Reading a Nanobody Interface: Gamma-Glutamylcyclotransferase from an Alphaproteobacterium

Target, gamma-glutamylcyclotransferase: MSGAEQFLFACGSFQKEAVQERVFGHRLSGKPDALVGYRREPFVQPSTDASERVDGMVFRVTDADLAAADAYEPPNYRRSVVKTASGVLAWVYLRQI

Starting binder, a nanobody: QVQLVESGGGLVQAGGSLRLSCAASGNLGDVNLVGWYRQTPGSQRELVATITLNRAKNAGNTNYVDSVKGRFTISGDNAKNTVYLQMSSLKPEDTAVYYCNLLDIGYDYDTVYEYWGQGTQVTVSS

Modelled complex:
């Protein structure tokens, strides 16, 4: 399944190259970025405090990479598109209530 | 403490088959990322195949390097905490020490614990 390049924001285990290799079968190319208006604890979620932010990385990914990430993430998480601090539209896995 | 024990290596003629096993003991979390690596003398360890084992889901993802696609199959048995590498149509260039690597992913999906087995020799004669 070929797909256009997309972006994934991650602030956890996907930042580790060893995890990338096992989940995606290759290393990802990424740059530092952040989610403004989000809090990390107890889990990544929107915040009513606009000054809060979650630092992480934005990775260039394919549709195949996203399918692999979907299989890896917990069953109560779904990905949504958010705009990062740098202006990139990226997928992020968020806990569903 | 997690220990990994590889087995199933040996000497086989080209075109033959072997089944490697990697049995994990100890307390593991719900998500394990398991890879088979291989290494020849003087070279770096090379990833061969990977499987995601997620005990909370019915699906795992597998990946293979191009040189083994169609010949090797990685699979898992969550009840036995064991991962297998079924190797078919073996070639002399598959000769290597095969290592099992396991990443145990913490429930926070941030903490990662890494374990290696001691390796099992596979020798494919022409």
């Amino acid at each position: 399944m070929s797909g256009a390049e997309q972006f994934l924001f991650a602030c956890g285990s996907f930042q580790k190259e060893a995890v990338q290799e096992r989940v995606f079968g290759h290393r990802l190319s990424g740059k530092p970025d952040a989610l403004v208006g989000y809090r990390r604890e107890p889990f990544v979620q929107p915040s009513t405090d606009a000054s809060e932010r979650v630092d992480g990385m934005v990775f260039r990914v394919t549709d195949a990479d996203l399918a692999a990430a979907d299989a890896y993430e917990p069953p109560n998480y779904r990905r949504s598109v958010v705009k990062t601090a740098s202006g990139v539209l990226a997928w992020v896995y968020l806990r569903q209530i | 403490q997690v220990q990994l024990v590889e087995s199933g290596g040996g000497l086989v003629q080209a075109g033959g088959s072997l089944r490697l096993s990697c049995a994990a003991s100890g307390n593991l979390g719900d998500v394990n990322l398991v890879g088979w690596y291989r290494q020849t003398p003087g070279s770096q360890r090379e990833l061969v195949a990977t499987i995601t084992l997620n005990r909370a889901k019915n699906a795992g993802n597998t990946n293979y390097v191009d040189s083994v696609k169609g010949r090797f199959t990685i699979s898992g048995d969550n009840a036995k905490n064991t991962v297998y590498l079924q190797m078919s149509s073996l070639k002399p260039e598959d000769t290597a020490v095969y290592y099992c690597n396991l990443l145990d992913i913490g429930y926070d999906y941030d903490t990662v614990y890494e374990y290696w087995g001691q390796g099992t020799q596979v020798t494919v004669s022409s």

Residues are numbered sequentially along each chain as shown, so the nanobody numbers follow no antibody scheme. All structures and outcomes here are computed, not measured: they are likely, but unverified, predictions from a structural model.

The nanobody sits over a site built from several pieces of the target. One is a helical stretch from Ala18 to Phe24, with Arg22 near its middle. Another runs from Ala67 to Tyr72 and continues into a loop holding Glu73, Pro74 and Pro75. The loop around Gly12 and Ser13, and the charged pair Arg40 and Glu41, complete the surface. In the starting design, CDR1 places Val31 on the target's Tyr72 and Leu33 among Val19, Arg22, Val23 and Tyr72. CDR2 uses the side chains of Asn54 and Lys57 to hydrogen-bond to target backbone between Asp70 and Glu73. CDR3 brings Asn101, Leu103 and Glu114 to Arg22, and Tyr109 to Ser13 and Tyr72. Each candidate below is compared with the incumbent, the best design so far.

1. The first candidate makes one change in CDR1, Val31Ala. It is less likely to bind, by the model, and the starting design remains the incumbent. Val31 rests against the target's Tyr72. With alanine the model settles on no reliable placement, so the new contacts cannot be read. The likely reason is size: alanine offers less nonpolar surface to the tyrosine ring.

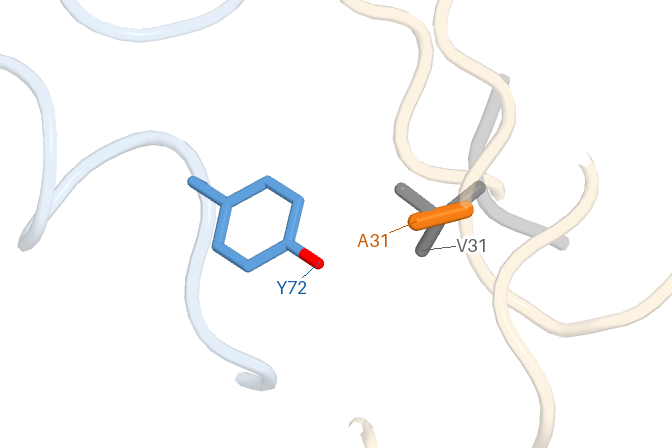
Close-up of Val31Ala beside the target's Tyr72, with the old side chain in gray, the new one in orange and the target residue in blue. The close-ups each come from a single predicted structure, whose polar contacts are dashed; the text goes by what most predictions agree on, which may be fewer bonds.

2. Three changes come together: Thr52Leu in CDR2, and Asn101Phe and Leu103Met in CDR3. Predicted affinity falls sharply, and the incumbent stays. Asn101 hydrogen-bonds to the target's Arg22, Leu103 packs against Ala18, Val19 and Arg22, and Thr52 has only marginal contact. The candidate's own pose is too uncertain to interpret. Phenylalanine cannot replace the polar bond of Asn101, which may contribute, but the three changes are not separated.

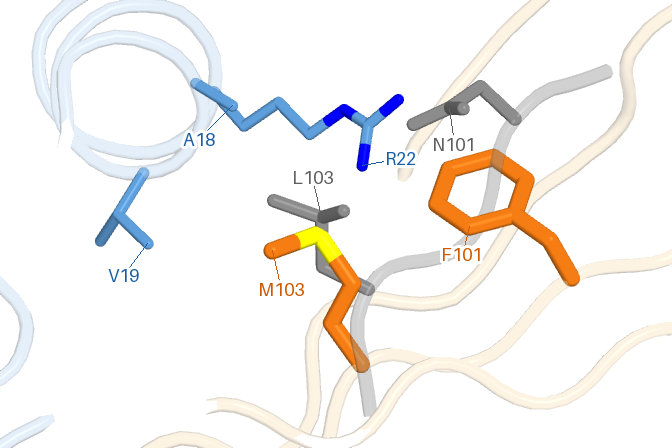
Close-up of Asn101Phe and Leu103Met near the target's Ala18, Val19 and Arg22.

3. Tyr109Arg alters a central CDR3 residue. The model expects essentially no difference, so the change is not carried forward. Tyr109 bonds to the target's Ser13 through its backbone and to the backbone of Tyr72 through its side chain, while packing on Tyr72, Glu73 and Pro74. Arg109 keeps the Ser13 bonds, gives up those to Tyr72, and gains a salt bridge with Glu73 and packing on Tyr77. A new charge pairing probably offsets the lost tyrosine contacts.

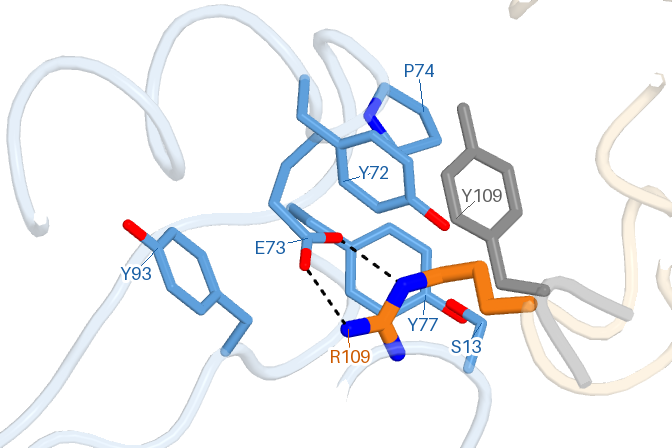
Close-up of Tyr109Arg with the target's Ser13, Tyr72, Glu73, Pro74, Tyr77 and Tyr93.

4. Here Lys57Thr in CDR2 joins Asn101Tyr and Tyr109Phe in CDR3. The combination is expected to hurt badly, and the incumbent holds. Lys57 hydrogen-bonds to the backbone of the target's Asp70 and Glu73 and packs on Pro75; Asn101 bonds to Arg22; Tyr109 bonds to the backbone of Tyr72. No trustworthy pose emerges for the replacements. Phenylalanine lacks the hydroxyl of tyrosine, a plausible part of the loss, though no single change can be blamed.

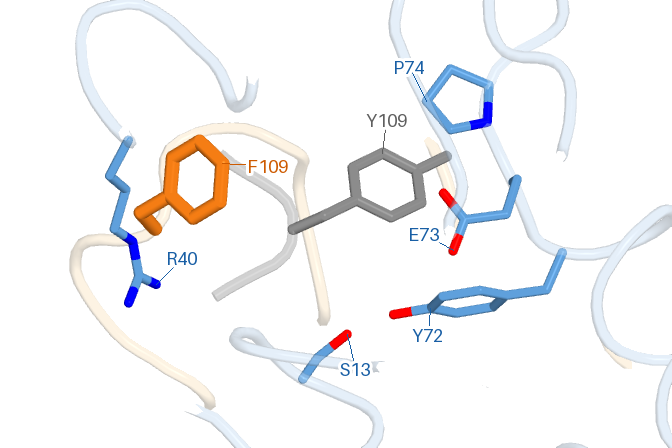
Close-up of Tyr109Phe, laid onto the incumbent's pose, with the target's Ser13, Arg40, Tyr72, Glu73 and Pro74.

5. This candidate combines Val34Thr in CDR1, Thr52Ile in CDR2 and Asp110Arg in CDR3. By the model it is more likely to bind, and it becomes the incumbent. Thr34 only grazes the target's Arg22, where Val34 had no steady contact. Ile52 now packs on Val23. Asp110 had a salt bridge with Arg40; Arg110 instead pairs with Glu41 and packs on Gly12 and Arg40, despite sitting close to Arg40's like charge. The better nonpolar match at position 52 may help, but the gain belongs to the set.

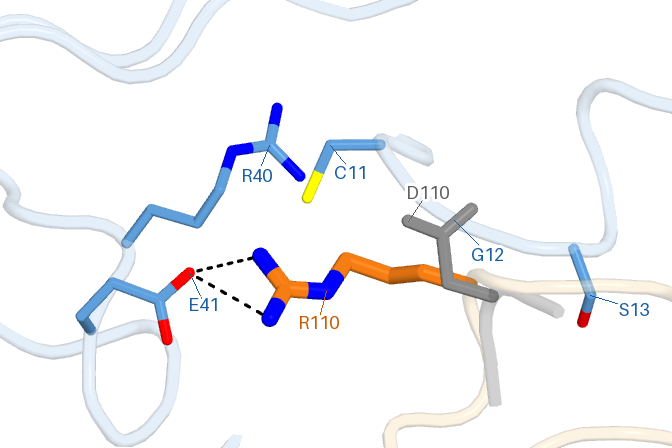
Close-up of Asp110Arg with the target's Cys11, Gly12, Ser13, Arg40 and Glu41.

6. Asp104Asn removes a negative charge from CDR3, between Leu103 and Ile105. The model rates it less likely to bind, and the incumbent is kept. Neither aspartate nor asparagine touches the target steadily. The only recorded shift is that Tyr109 no longer packs on the target's Glu73, which is too little to explain the result.

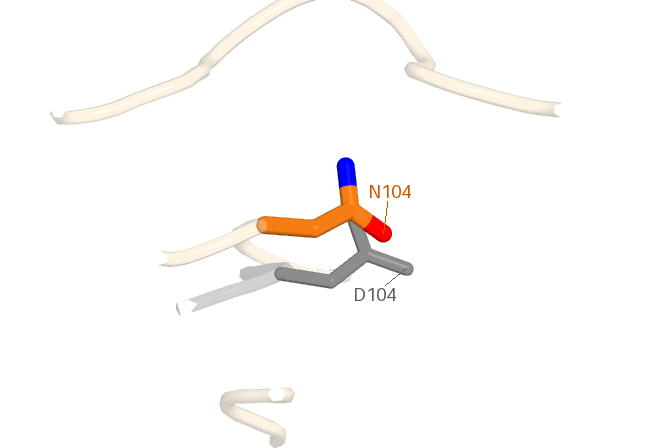
Close-up of Asp104Asn, with no target residue near enough to be drawn.

7. Thr34Gln returns to the CDR1 position altered in candidate 5. Predicted affinity rises, and glutamine is carried forward. Thr34 had brushed the target's Arg22, whereas Gln34 makes no steady contact at all. The interface therefore does not account for the improvement; an effect within the nanobody is possible, but nothing here shows it.

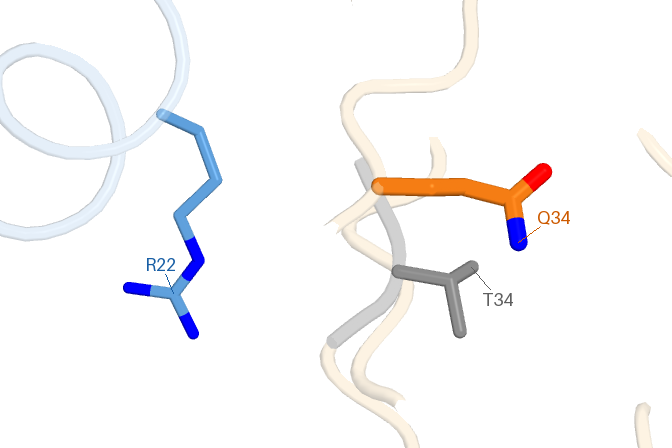
Close-up of Thr34Gln near the target's Arg22.

8. Three contact residues change at once: Leu33Phe in CDR1, Lys57Asn in CDR2 and Leu103Ala in CDR3. The candidate is far less likely to bind, by the model, and the incumbent stands. Leu33 and Leu103 both cover nonpolar surface around the target's Val19 and Arg22, while Lys57 reaches the backbone of Asp70 and Glu73. The new arrangement cannot be read with confidence. Alanine is much smaller than leucine and may leave the surface near Ala18 and Val19 poorly covered, but the effects remain entangled.

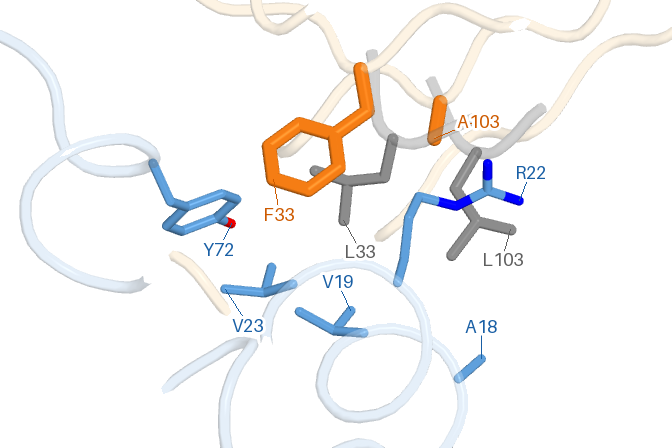
Close-up of Leu33Phe and Leu103Ala with the target's Ala18, Val19, Arg22, Val23 and Tyr72.

9. Asn101Met, Leu103Val and Tyr109Leu all fall in CDR3. Together they are expected to hurt severely, and none is kept. The incumbent's Asn101 hydrogen-bonds to the target's Arg22, and its Tyr109 side chain bonds to the backbone of Tyr72. Methionine and leucine have no side-chain groups suited to those bonds, which probably matters. The model gives no dependable pose, and the share of each change is unknown.

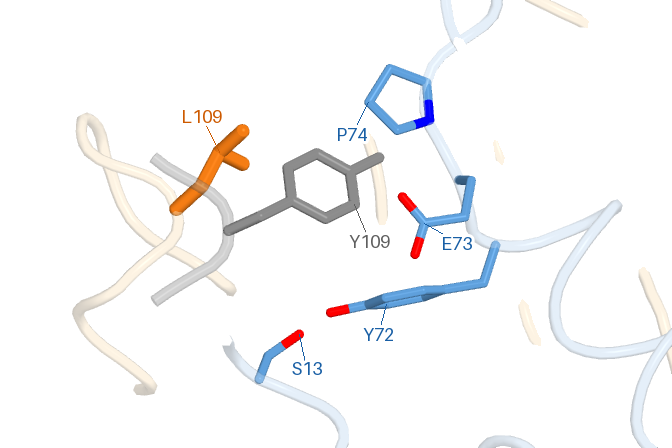
Close-up of Tyr109Leu, laid onto the incumbent's pose, with the target's Ser13, Tyr72, Glu73 and Pro74.

10. Leu33Pro is a single change in CDR1. It is expected to help, and the candidate becomes the incumbent. Leu33 packs on the target's Val19, Arg22, Val23 and Tyr72; Pro33 keeps all of these but Val19. Elsewhere, Asn101 adds packing on Arg22, while Thr50 loses its hydrogen bond to the backbone of Arg22. A compact nonpolar side chain evidently suits this spot, though such mixed contact changes do not fully explain the gain.

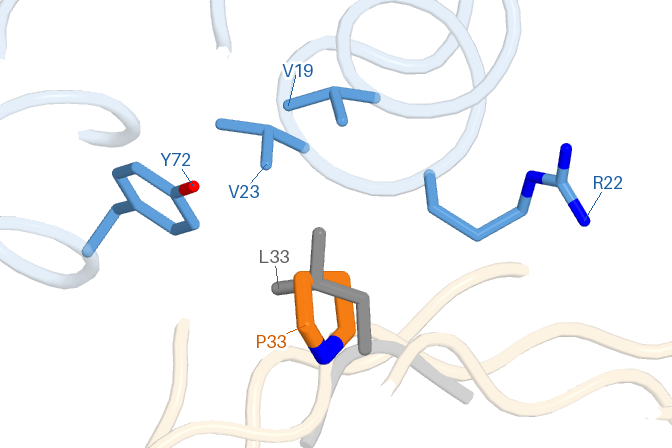
Close-up of Leu33Pro with the target's Val19, Arg22, Val23 and Tyr72.

11. Pro33Arg tests a long, charged side chain at the same position. Predicted affinity drops steeply, and proline stays. Pro33 lies against the target's Arg22, Val23 and Tyr72, and the model finds no convincing placement for arginine. The likely problem is charge: a second positive group is poorly suited to a place beside Arg22.

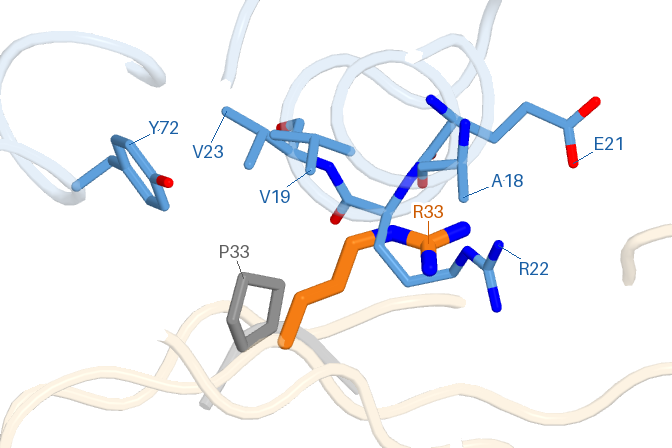
Close-up of Pro33Arg, laid onto the incumbent's pose, with the target's Ala18, Val19, Glu21, Arg22, Val23 and Tyr72.

12. Ala56Gly removes a single methyl group from CDR2. The model makes this candidate far less likely to bind, so the incumbent is unchanged. Ala56 packs on the target's Pro75, and Gly56 scarcely reaches it. Tyr109 also loses its hydrogen bond to the backbone of Tyr72, although Thr50 gains one to the backbone of Arg22 and Arg110 gains packing on Gly12. The missing nonpolar contact probably contributes, but seems small for so large a fall.

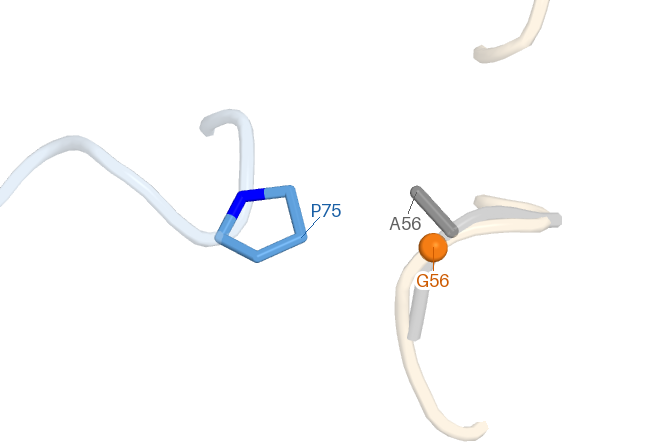
Close-up of Ala56Gly beside the target's Pro75.

13. Tyr109Trp exchanges one aromatic residue for a larger one. It is expected to hurt, and tyrosine remains. Trp109 preserves the backbone bonds to the target's Ser13 and packs on Tyr72, Glu73 and Pro74, the Glu73 contact being new. What disappears is the side-chain hydrogen bond to the backbone of Tyr72. Aromatic bulk alone, it seems, does not replace that polar contact.

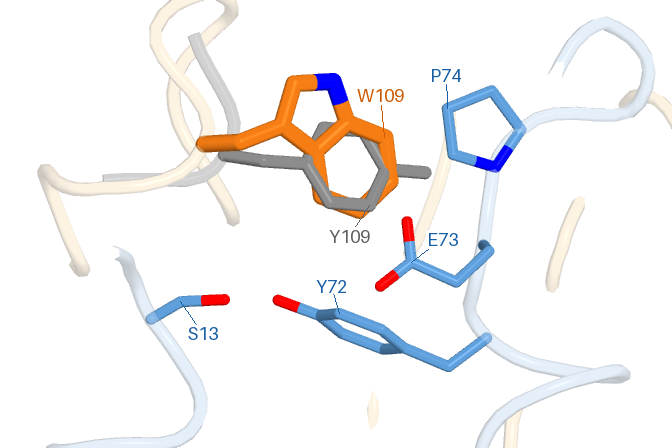
Close-up of Tyr109Trp with the target's Ser13, Tyr72, Glu73 and Pro74.

14. Asn101Met, seen earlier in a group, now stands alone. Predicted affinity falls by a wide margin, and asparagine is retained. Asn101 both hydrogen-bonds to the target's Arg22 and packs on it; Met101 only packs. Leu103 also loses its contact with Ala18. The simplest inference is that a polar side chain is needed to satisfy Arg22 here.

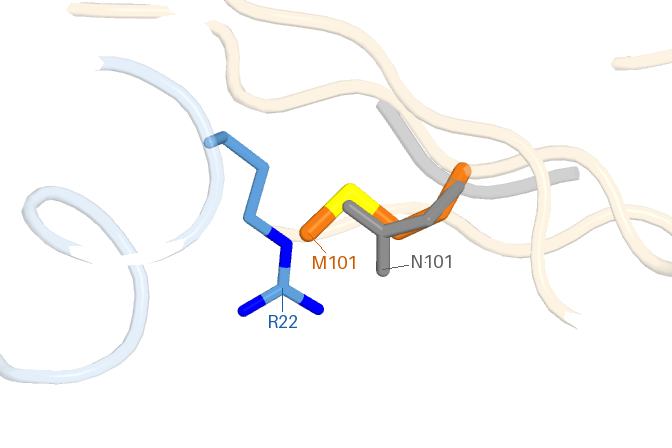
Close-up of Asn101Met beside the target's Arg22.

15. Ile52Leu swaps two nonpolar residues of equal size in CDR2. The model sees practically nothing to choose between them, and the incumbent keeps isoleucine. Ile52 packs on the target's Val23, Ala68, Ala71 and Tyr72, while Leu52 holds only Ala71 and Tyr72. Similar size and nonpolar character may explain why the narrower contact costs so little.

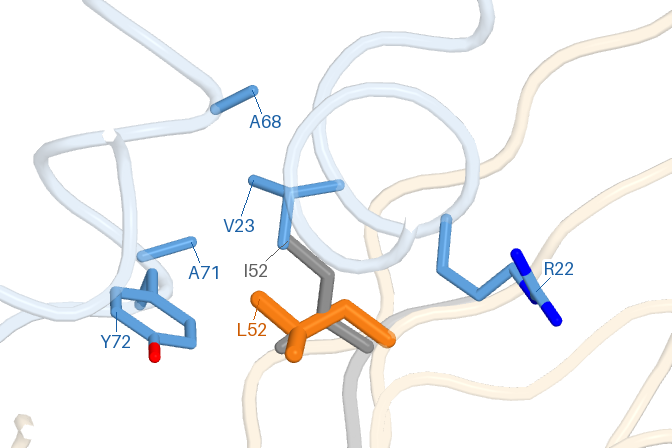
Close-up of Ile52Leu with the target's Arg22, Val23, Ala68, Ala71 and Tyr72.

16. Gly35Glu in CDR1, Thr50Arg in CDR2 and Tyr109Val in CDR3 are made together. The candidate is much less likely to bind, by the model, and is set aside. Gly35 barely meets the target's Arg22, Thr50 packs on it, and Tyr109 bonds to Ser13 and Tyr72. The resulting pose is unreliable. Arg50 would bring positive charge towards Arg22, a plausible source of trouble, but the group hides the individual effects.

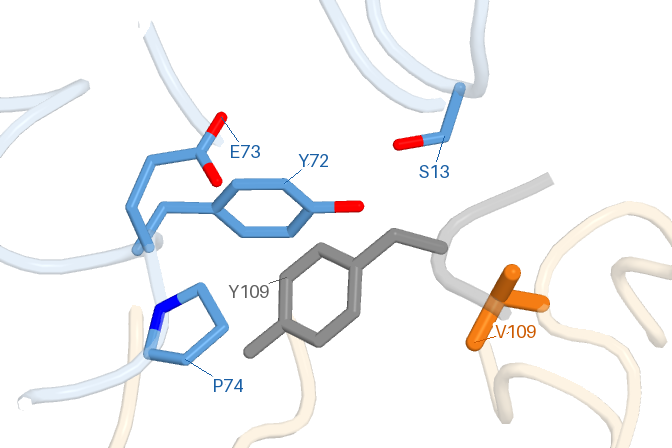
Close-up of Tyr109Val, laid onto the incumbent's pose, with the target's Ser13, Tyr72, Glu73 and Pro74.

17. Pro33Leu restores the original CDR1 residue, alongside Asn54His in CDR2 and Glu114Gln in CDR3. The set is expected to hurt greatly, and the incumbent survives. Leu33 regains the target's Val19 and adds a backbone hydrogen bond to Arg22, but leaves Tyr72. His54 keeps its bond to the backbone of Tyr72 and loses the one to Ala71. Gln114 hardly meets Arg22, where Glu114 forms a salt bridge. Losing that charge pairing may be important, but the changes are not isolated.

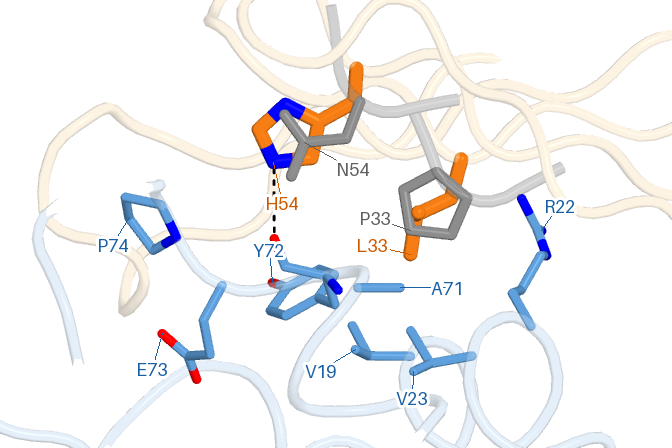
Close-up of Pro33Leu and Asn54His with the target's Val19, Arg22, Val23, Ala71, Tyr72, Glu73 and Pro74.

18. Asn54Lys places a longer, positively charged side chain in CDR2. Predicted affinity falls heavily, and asparagine stays. Lys54 itself does well: it keeps the bonds to the backbone of the target's Ala71 and Tyr72, adds one to Glu73, and packs on Tyr72. Its neighbours do not. Lys57 loses its bonds to the backbone of Asp70 and Glu73, and Ala56 loses Pro75. The larger side chain probably displaces contacts that matter more.

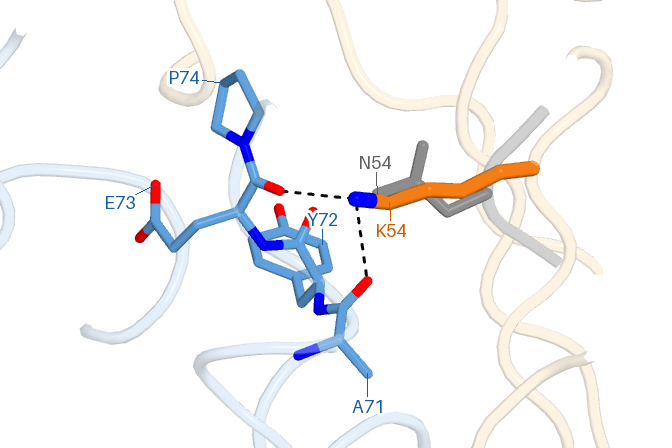
Close-up of Asn54Lys with the target's Ala71, Tyr72, Glu73 and Pro74.

The best design overall is therefore candidate 10, which differs from the start by Leu33Pro, Val34Gln, Thr52Ile and Asp110Arg. The model rates it far more likely to bind than the starting nanobody.

Final binder: QVQLVESGGGLVQAGGSLRLSCAASGNLGDVNPQGWYRQTPGSQRELVATIILNRAKNAGNTNYVDSVKGRFTISGDNAKNTVYLQMSSLKPEDTAVYYCNLLDIGYDYRTVYEYWGQGTQVTVSS

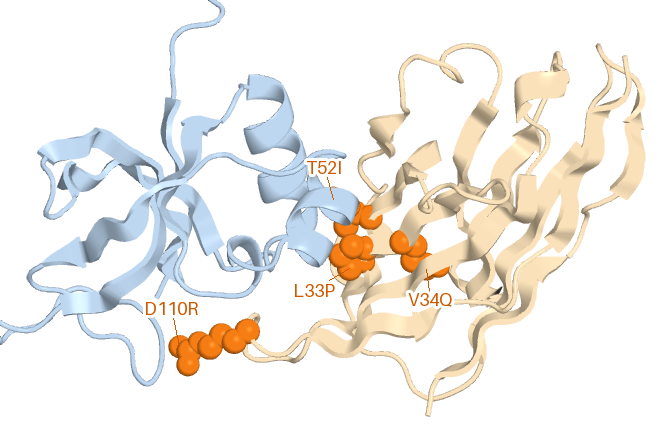
The whole final complex, with the target in pale blue, the binder in pale orange and the side chains that differ from the start as orange spheres.

What this target wants from a binder

The predictions favor a binder that satisfies Arg22 of the target with polar and negative groups. Asn101 is the clearest case: methionine alone costs a great deal, and every group that replaces this asparagine does badly. Glu114 supplies a salt bridge to the same arginine and is best kept, although its loss was tested only in company. Added positive charge nearby is best avoided, as Pro33Arg suggests.

Around Arg22, the surface calls for fitted nonpolar side chains. Proline is favored over leucine at position 33, isoleucine and leucine are about equal at position 52, and Val31 is preferred to alanine. Leu103 looks worth keeping, but its replacements were never tested alone.

Along the stretch from Asp70 to Pro75, small and well-placed residues matter. Ala56 should not shrink to glycine, nor Asn54 grow to lysine. Lys57 probably deserves protection for its backbone bonds, though that rests on grouped changes. At position 109, tyrosine is the safe choice: arginine matched it in the starting design, tryptophan was worse, and phenylalanine, leucine and valine appeared only in groups that failed.

Arg110 can pair with Glu41 of the target, but its benefit is not separated from that of its partners. Finally, contacts are not everything: Gln34 helps and Asp104Asn hurts, by prediction, without either position touching the target steadily.